The starting design is an antibody Fv set against a largely helical face of MJ0572, an uncharacterized protein from Methanocaldococcus jannaschii.

Target sequence: MDENIKKAEYYYKKGVEVGNKGDVEKALEYFNKAIELNPFYRDAWFNKALALRILGRYEEARECFFRGLAVEKHLTHKKYNSDDEK

Starting design: VH: QVQLQQSGPRLVRPSQTLSLTCAISGDSITRPLYVWSWIRQSPSRGLEWLGRTYGQDPGSNDYAVSVKSRITVNPDTSRNQFTLQLNSVTPEDTALYYCARGKFNFSSVSLYFDYWGQGTLVTVSS VL: QSALTQPASVSGSPGQSITISCTGTSSDIGSGDSVSWYQQHPDKAPKVLLYEVSKRPSGVSSRFSGSKSGNTASLTISGLQAEDQADYHCSSYVRGIYDVFGGGTKLTVL

Co-folded model of the target and the binder:
Amino acid sequence: MDENIKKAEYYYKKGVEVGNKGDVEKALEYFNKAIELNPFYRDAWFNKALALRILGRYEEARECFFRGLAVEKHLTHKKYNSDDEK
Amino acid sequence: QVQLQQSGPRLVRPSQTLSLTCAISGDSITRPLYVWSWIRQSPSRGLEWLGRTYGQDPGSNDYAVSVKSRITVNPDTSRNQFTLQLNSVTPEDTALYYCARGKFNFSSVSLYFDYWGQGTLVTVSS
Amino acid sequence: QSALTQPASVSGSPGQSITISCTGTSSDIGSGDSVSWYQQHPDKAPKVLLYEVSKRPSGVSSRFSGSKSGNTASLTISGLQAEDQADYHCSSYVRGIYDVFGGGTKLTVL
């Protein structure tokens, strides 16, 4: 069992919780921790980009969005290869 | 209680700039967790999201790929309103234009439009 | 950007249930839970019925329900009433940045 994936999910959920209460700065910190533990956490990249846009940090947000797209392509390619093995 | 009131010209000539304004009452354009969008509707394409502003000064805007080269959405925090500018219009830009408030939620990376303006039918014609 | 596919029209009689489909791709419908549904009466702005696939805003009747399977989201209207006659639009908020809408479905109540 990959303990880092479980921890990444924990931090992601914490980021969602505090972000939905309006604490976008703290949400960003949690999304960063989730990404540090799981760099292929697609939704953490997209939520980090969203948090950065809300905070006015446009260039960082743009970079995170492209990273989320790259992760999305990787996960989509992996899924199609798995489906092809059926 | 929240109301979005649209204004702007209804006839625009080809190659000119379409400009519309959305005035917000009962809420602040800078309120956290809300974003402010322009959406248009035509018989051929249905509803089409065009872009949004986050209402902060300065804001980071998101634009639809189909119009990204021609669109600007500008927040005006002092007047509690936001504008659409769409450059180099053609008859294909003829549509009913709406402004809308989007409420986002980190839980599902989700957004929905909970308040809409009354709509402005803009005709692009010689 | 690709549009979501909805049937152009559906019809039903008062008291029946009807379902409207909204089909997209793995990147817009399939990968996330940001599907919304809007009701639009003639000459009116759209009004949100559902968000996050199946959640109802305050004031929306429980006769409206939503689900998703694979790349298809569905709106179900139970106990169909005359005032349900309207256009229905689905949308998805994709990648935390842009929105895509379906082509719309005209519901006729017979």

Numbering runs sequentially along each chain, not by an antibody scheme. Binder residues are marked heavy or light; all others belong to the target. In CDR-H3, heavy F106 lies among target V16, G19, N20, F31, N47, L50 and A51, while heavy F104 rests on L50 and I54. Target R53 forms a hydrogen bond with heavy Y54 and a salt bridge with heavy D62. Light R95 lies across F46, F65 and L69 and pairs with E72. All structures and outcomes here are predicted rather than measured. Each candidate is compared with the parent sequence, the best design up to that point.

What happens with heavy Y54K, in CDR-H2?

Prediction: It ranks worse. Tyrosine lies against target L50, R53 and I54 and hydrogen bonds to R53, whereas lysine only touches I54 and bonds to its backbone. Heavy R52 now sits close to R53, and heavy N105 and heavy S107 lose their hydrogen bonds to N20. Lost packing and crowded positive charge may both contribute.

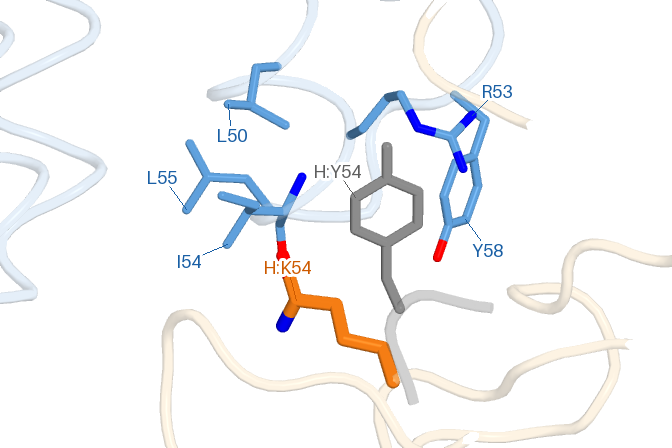
Heavy Y54K, with the old side chain in gray, the new one in orange, and target L50, R53, I54 and Y58 in blue. In every panel, a dashed line is a polar contact in that particular model; a bond that most other predictions lack is treated as absent in the text.

How does light I97K, in CDR-L3, fare?

Prediction: It scores slightly above the starting design and becomes the parent sequence. Lysine contacts target F65 as isoleucine does, presumably through its hydrocarbon stem. Elsewhere, light S31 loses a backbone hydrogen bond to R42 and light R95 leaves L69, so the contacts do not explain the small gain.

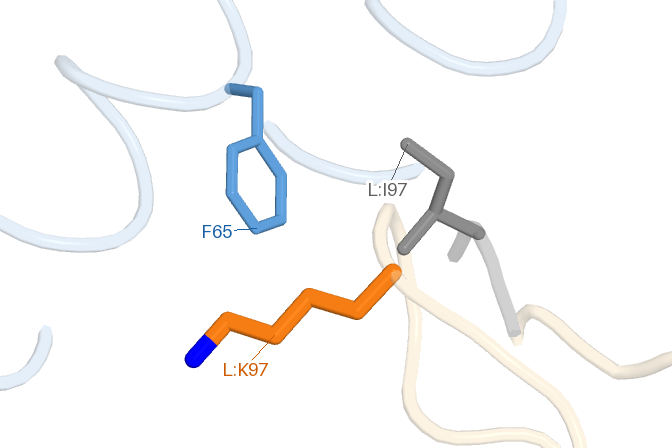
Light I97K beside target F65, with the old binder overlaid on the new pose.

What does heavy F106Y do in CDR-H3?

Prediction: The modelled interface deteriorates sharply. Tyrosine keeps most of phenylalanine's contacts and adds a backbone hydrogen bond to target Y12, but loses A51. Heavy F104 also leaves I54, and heavy Y54 loses its bond to R53. The added hydroxyl may be hard to accommodate in this largely nonpolar pocket.

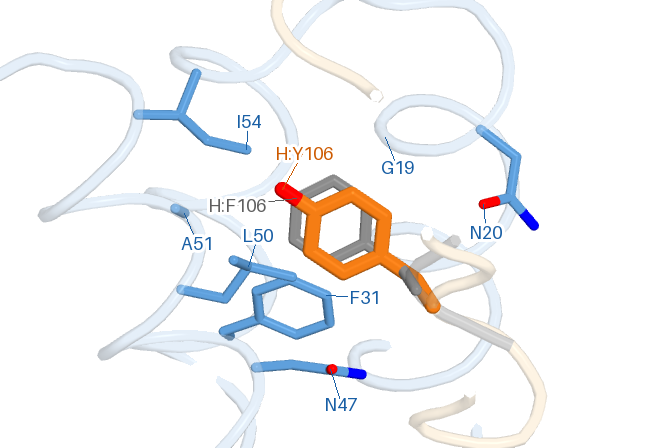
Heavy F106Y among target G19, N20, F31, N47, L50 and A51.

And heavy F106K, at the same position?

Prediction: This candidate is predicted to bind far worse. It cannot be placed reliably on the target, so its contacts are unknown. Replacing the ring beside target V16, F31 and L50 with a charged side chain probably carries a steep cost for burying the charge.

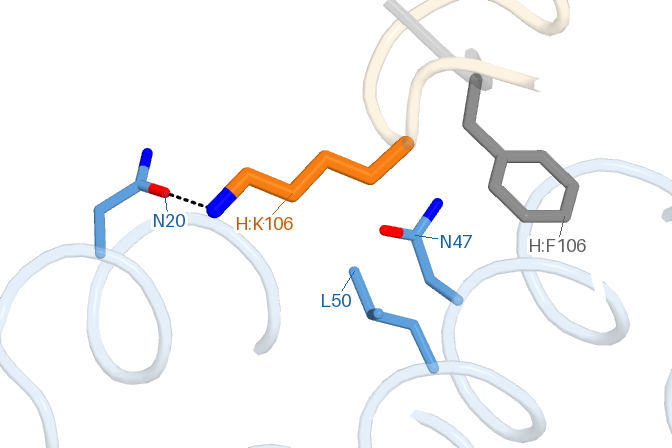
Heavy F106K near target N20, N47 and L50, with the old binder overlaid on the new pose.

How does heavy Y54D compare?

Prediction: It ranks better and is carried forward. Tyrosine's contact with target R53 gives way to a hydrogen bond from aspartate to Y58. Heavy Q56 now bonds to the backbone of I54 and heavy F104 reaches R53, although CDR-H3 gives up hydrogen bonds to N20 and N47. A negative charge may suit the surroundings of R53 better than the lysine tried earlier, but no new salt bridge appears.

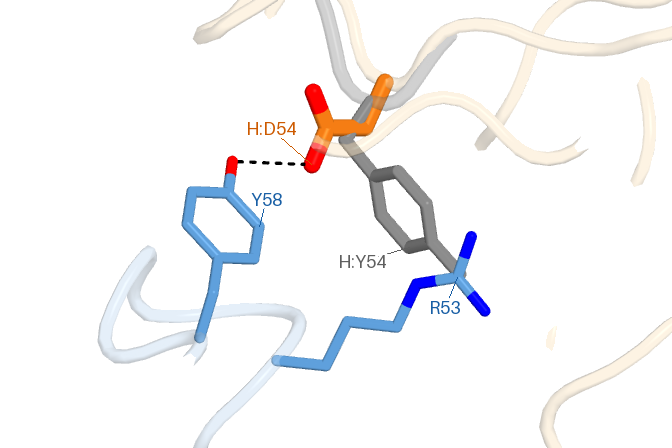
Heavy Y54D with target R53 and Y58.

What comes of the neighboring changes heavy F106L + heavy S107G?

Prediction: The pair is computed to be favorable, and both changes enter the parent sequence. Leucine touches less of the pocket than phenylalanine, retaining target G19, L50 and the backbone hydrogen bond to N20. Glycine gives up serine's contact with V16, keeps the backbone bond to N47 and adds one to Y12. Its flexibility may let the loop settle around a smaller nonpolar anchor, but neither change can be credited alone.

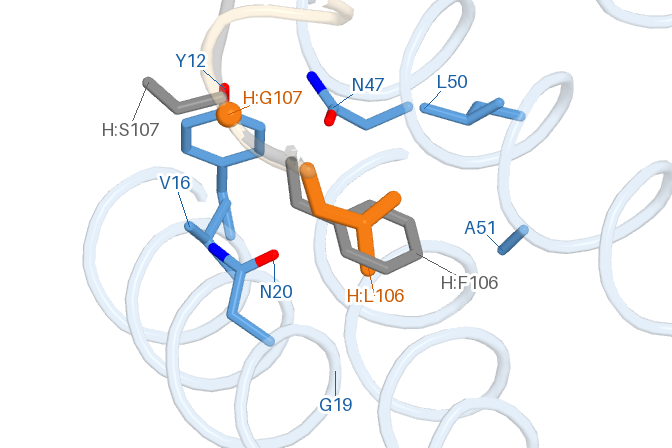
Heavy F106L + heavy S107G amid target Y12, V16, G19, N20, N47 and L50.

Where does heavy D54M + heavy Q56L rank?

Prediction: About level with the parent sequence, which stays. Methionine trades aspartate's hydrogen bond to target Y58 for packing against R53, and heavy S60 picks up a backbone bond to Y58, perhaps compensating. Leucine, like the glutamine it replaces in CDR-H2, only grazes I54 and G56.

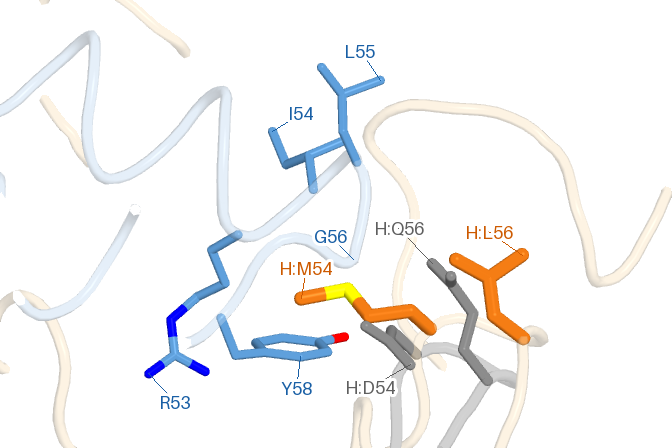
Heavy D54M + heavy Q56L beside target R53, I54, G56 and Y58.

What is the effect of heavy L33H, in CDR-H1?

Prediction: The ranking is essentially unchanged, and leucine stays. Leucine rests on target N20, while histidine bonds to the backbone of G19 and touches I54. Heavy L106 gains contact with F31 and A51, but light R95 comes near the like-charged R42. These shifts may offset one another.

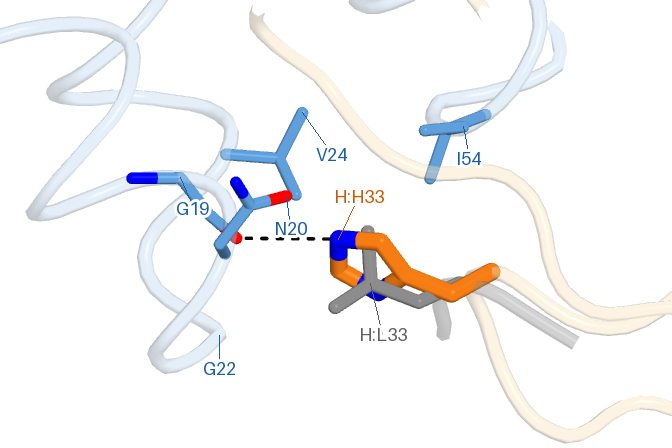
Heavy L33H with target G19, N20, G22, V24 and I54.

How about heavy D57N + heavy G107S?

Prediction: The candidate scores far below the parent sequence, and no dependable binding geometry emerges. In the parent sequence, heavy D57 only brushes target Y58, whereas the backbone of heavy G107 bonds to Y12 and N47. That makes serine the likelier cause, though the pair cannot prove it. Serine is tolerated next to heavy F106 in earlier designs, so any penalty would depend on its surroundings.

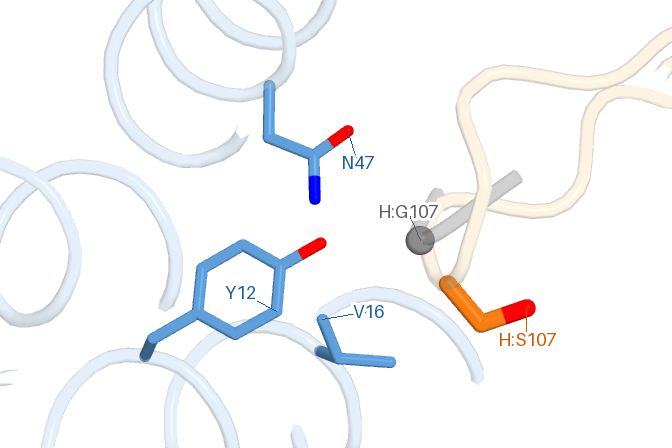
The heavy G107S change with target Y12, V16 and N47.

What follows from heavy S60V + light R95L?

Prediction: The pair is computed to be roughly neutral and is not kept. Valine preserves serine's contact with target Y58 and adds G56, while hydrogen bonding to Y58 passes from heavy D54 to heavy N61 and heavy D62. Leucine forfeits arginine's salt bridge to E72 but keeps F46 and adds L50 and F65. Extra nonpolar contact may make up for the lost charge pair.

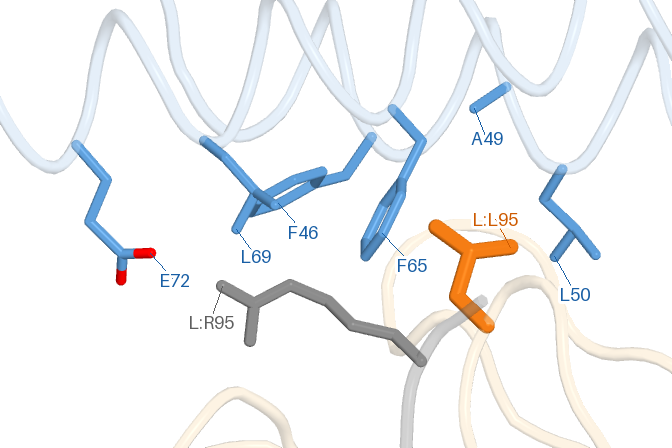
The light R95L change among target F46, L50, F65, L69 and E72.

How does the interface respond to heavy G107Y?

Prediction: The modelled interface deteriorates severely, leaving no trustworthy placement of the binder. Glycine's backbone lies close enough to hydrogen bond with target Y12 and N47. A bulky ring probably does not fit there, or prevents the loop from taking that shape.

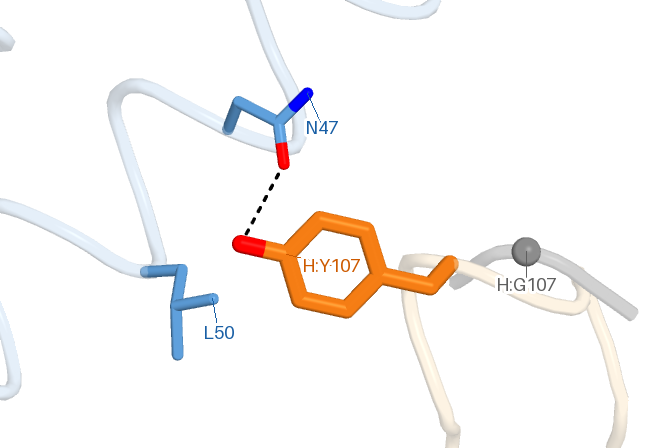
Heavy G107Y near target N47 and L50, with the old binder overlaid on the new pose.

What about light R95S, in CDR-L3?

Prediction: This change is computed to be unfavorable. Arginine lies against target F46 and pairs with E72; serine does neither and scarcely reaches F65. Heavy V109 also loses contact with N47, and new backbone hydrogen bonds elsewhere appear not to compensate. Unlike leucine, serine offers little nonpolar surface in place of the salt bridge, which may explain the difference.

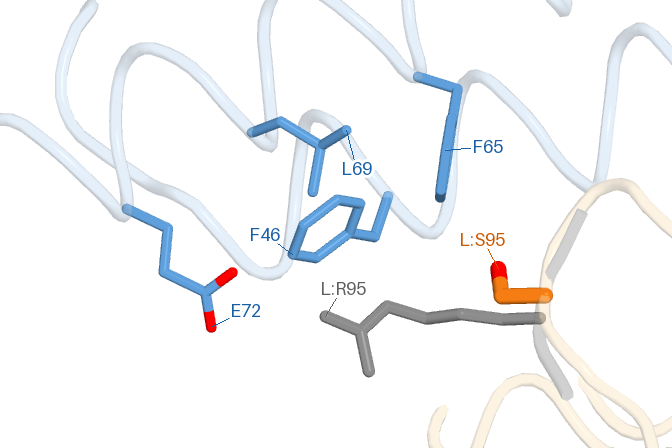
Light R95S with target F46, F65, L69 and E72.

Where does heavy N105Y, in CDR-H3, leave the design?

Prediction: It ranks about the same, so asparagine remains. Both side chains make only glancing contact with target N20 and L50, which suggests that the larger ring finds little to hold.

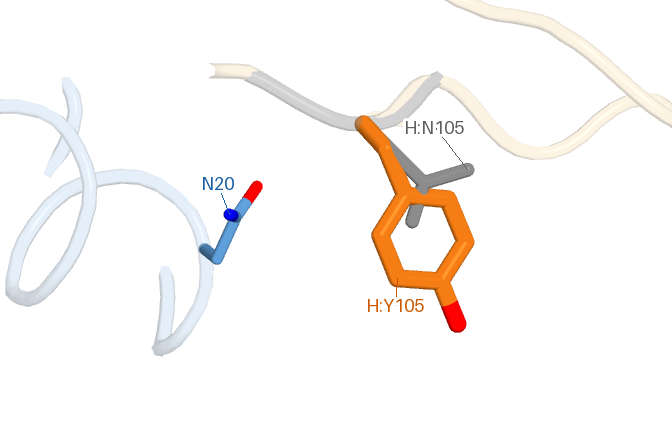
Heavy N105Y beside target N20.

What results from heavy Q56M + heavy L106S?

Prediction: The pair ranks far worse and yields no reliable complex. In the parent sequence, heavy Q56 only skirts target I54, G56 and Y58, while heavy L106 sits against G19 and L50. Losing the leucine is the more plausible cause, although this candidate alone cannot separate the two.

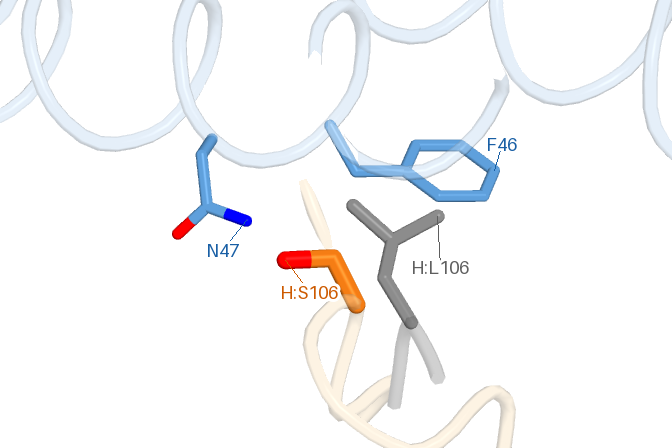
The heavy L106S change near target F46 and N47, with the old binder overlaid on the new pose.

What does heavy L106S do by itself?

Prediction: It too is predicted to bind far worse, again without a credible placement. The serine is therefore enough to account for the previous result. Small and polar, it probably cannot fill the space that leucine occupies against target G19 and L50.

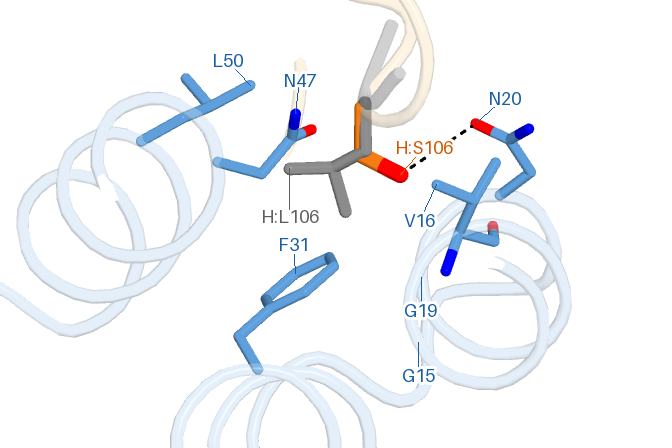
Heavy L106S with target V16, G19, N20, F31, N47 and L50.

How does heavy D54Y + heavy D57N fare?

Prediction: It scores slightly above the parent sequence, and both changes are kept. Tyrosine gives up aspartate's hydrogen bond to target Y58 and lies against R53 and I54. At heavy position 57, a faint contact with Y58 becomes a faint contact with G56. Since aspartate outranks tyrosine in an earlier background, the preference at heavy 54 may depend on context, or the asparagine may supply the gain. Its acceptance here also points toward heavy G107S as the trouble in the earlier pair.

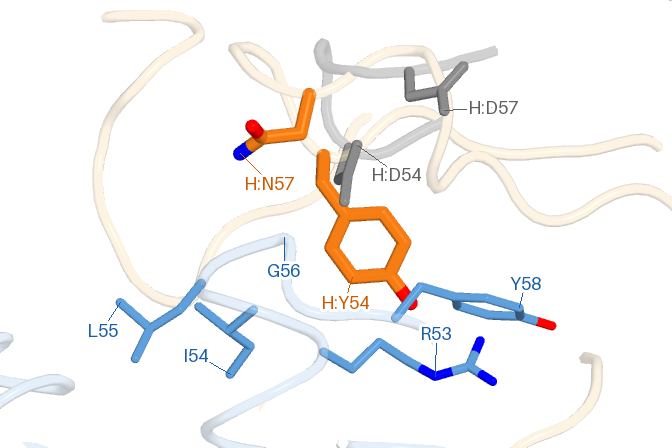
Heavy D54Y + heavy D57N beside target R53, I54, G56 and Y58.

Which design ranks best overall?

This last candidate does, and it ranks far better than the start. Its net changes are heavy D57N + heavy F106L + heavy S107G + light I97K, and its interface is predicted with confidence.

Final design: VH: QVQLQQSGPRLVRPSQTLSLTCAISGDSITRPLYVWSWIRQSPSRGLEWLGRTYGQNPGSNDYAVSVKSRITVNPDTSRNQFTLQLNSVTPEDTALYYCARGKFNLGSVSLYFDYWGQGTLVTVSS VL: QSALTQPASVSGSPGQSITISCTGTSSDIGSGDSVSWYQQHPDKAPKVLLYEVSKRPSGVSSRFSGSKSGNTASLTISGLQAEDQADYHCSSYVRGKYDVFGGGTKLTVL

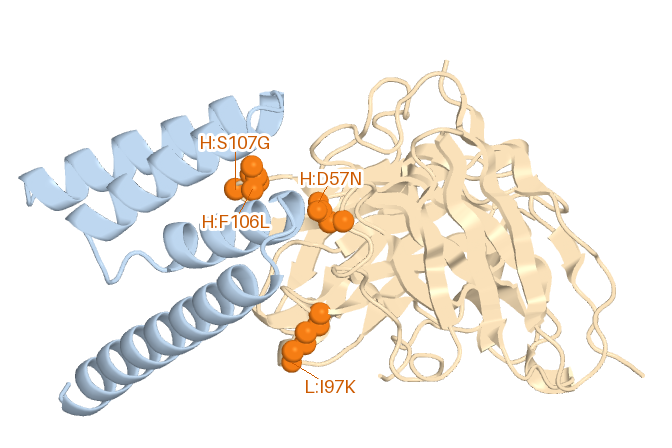
The whole final complex, with the target in pale blue, the binder in pale orange, and side chains that differ from the start as orange spheres.

What does this target want from a binder?

Above all, the predictions favor a nonpolar anchor at heavy 106, against target G19 and L50. Phenylalanine serves, and leucine paired with glycine at heavy 107 ranks better, with the loop backbone bonding to Y12, N20 and N47. Heavy F104 and heavy V109 extend the nonpolar contact across F46, L50 and I54.

Around that core, the favored design pairs heavy D62 with target R53 and light R95 with E72. Light 95 appears to need enough side chain to reach F46, as arginine and leucine both do. Heavy 54 accepts tyrosine, aspartate or methionine, depending on the background, and the changes tried at heavy 33 and heavy 105 make little difference.

The predictions argue against lysine at heavy 54 and serine at light 95. They weigh most strongly against tyrosine, lysine or serine at heavy 106 and, next to heavy L106, against tyrosine or probably even serine at heavy 107.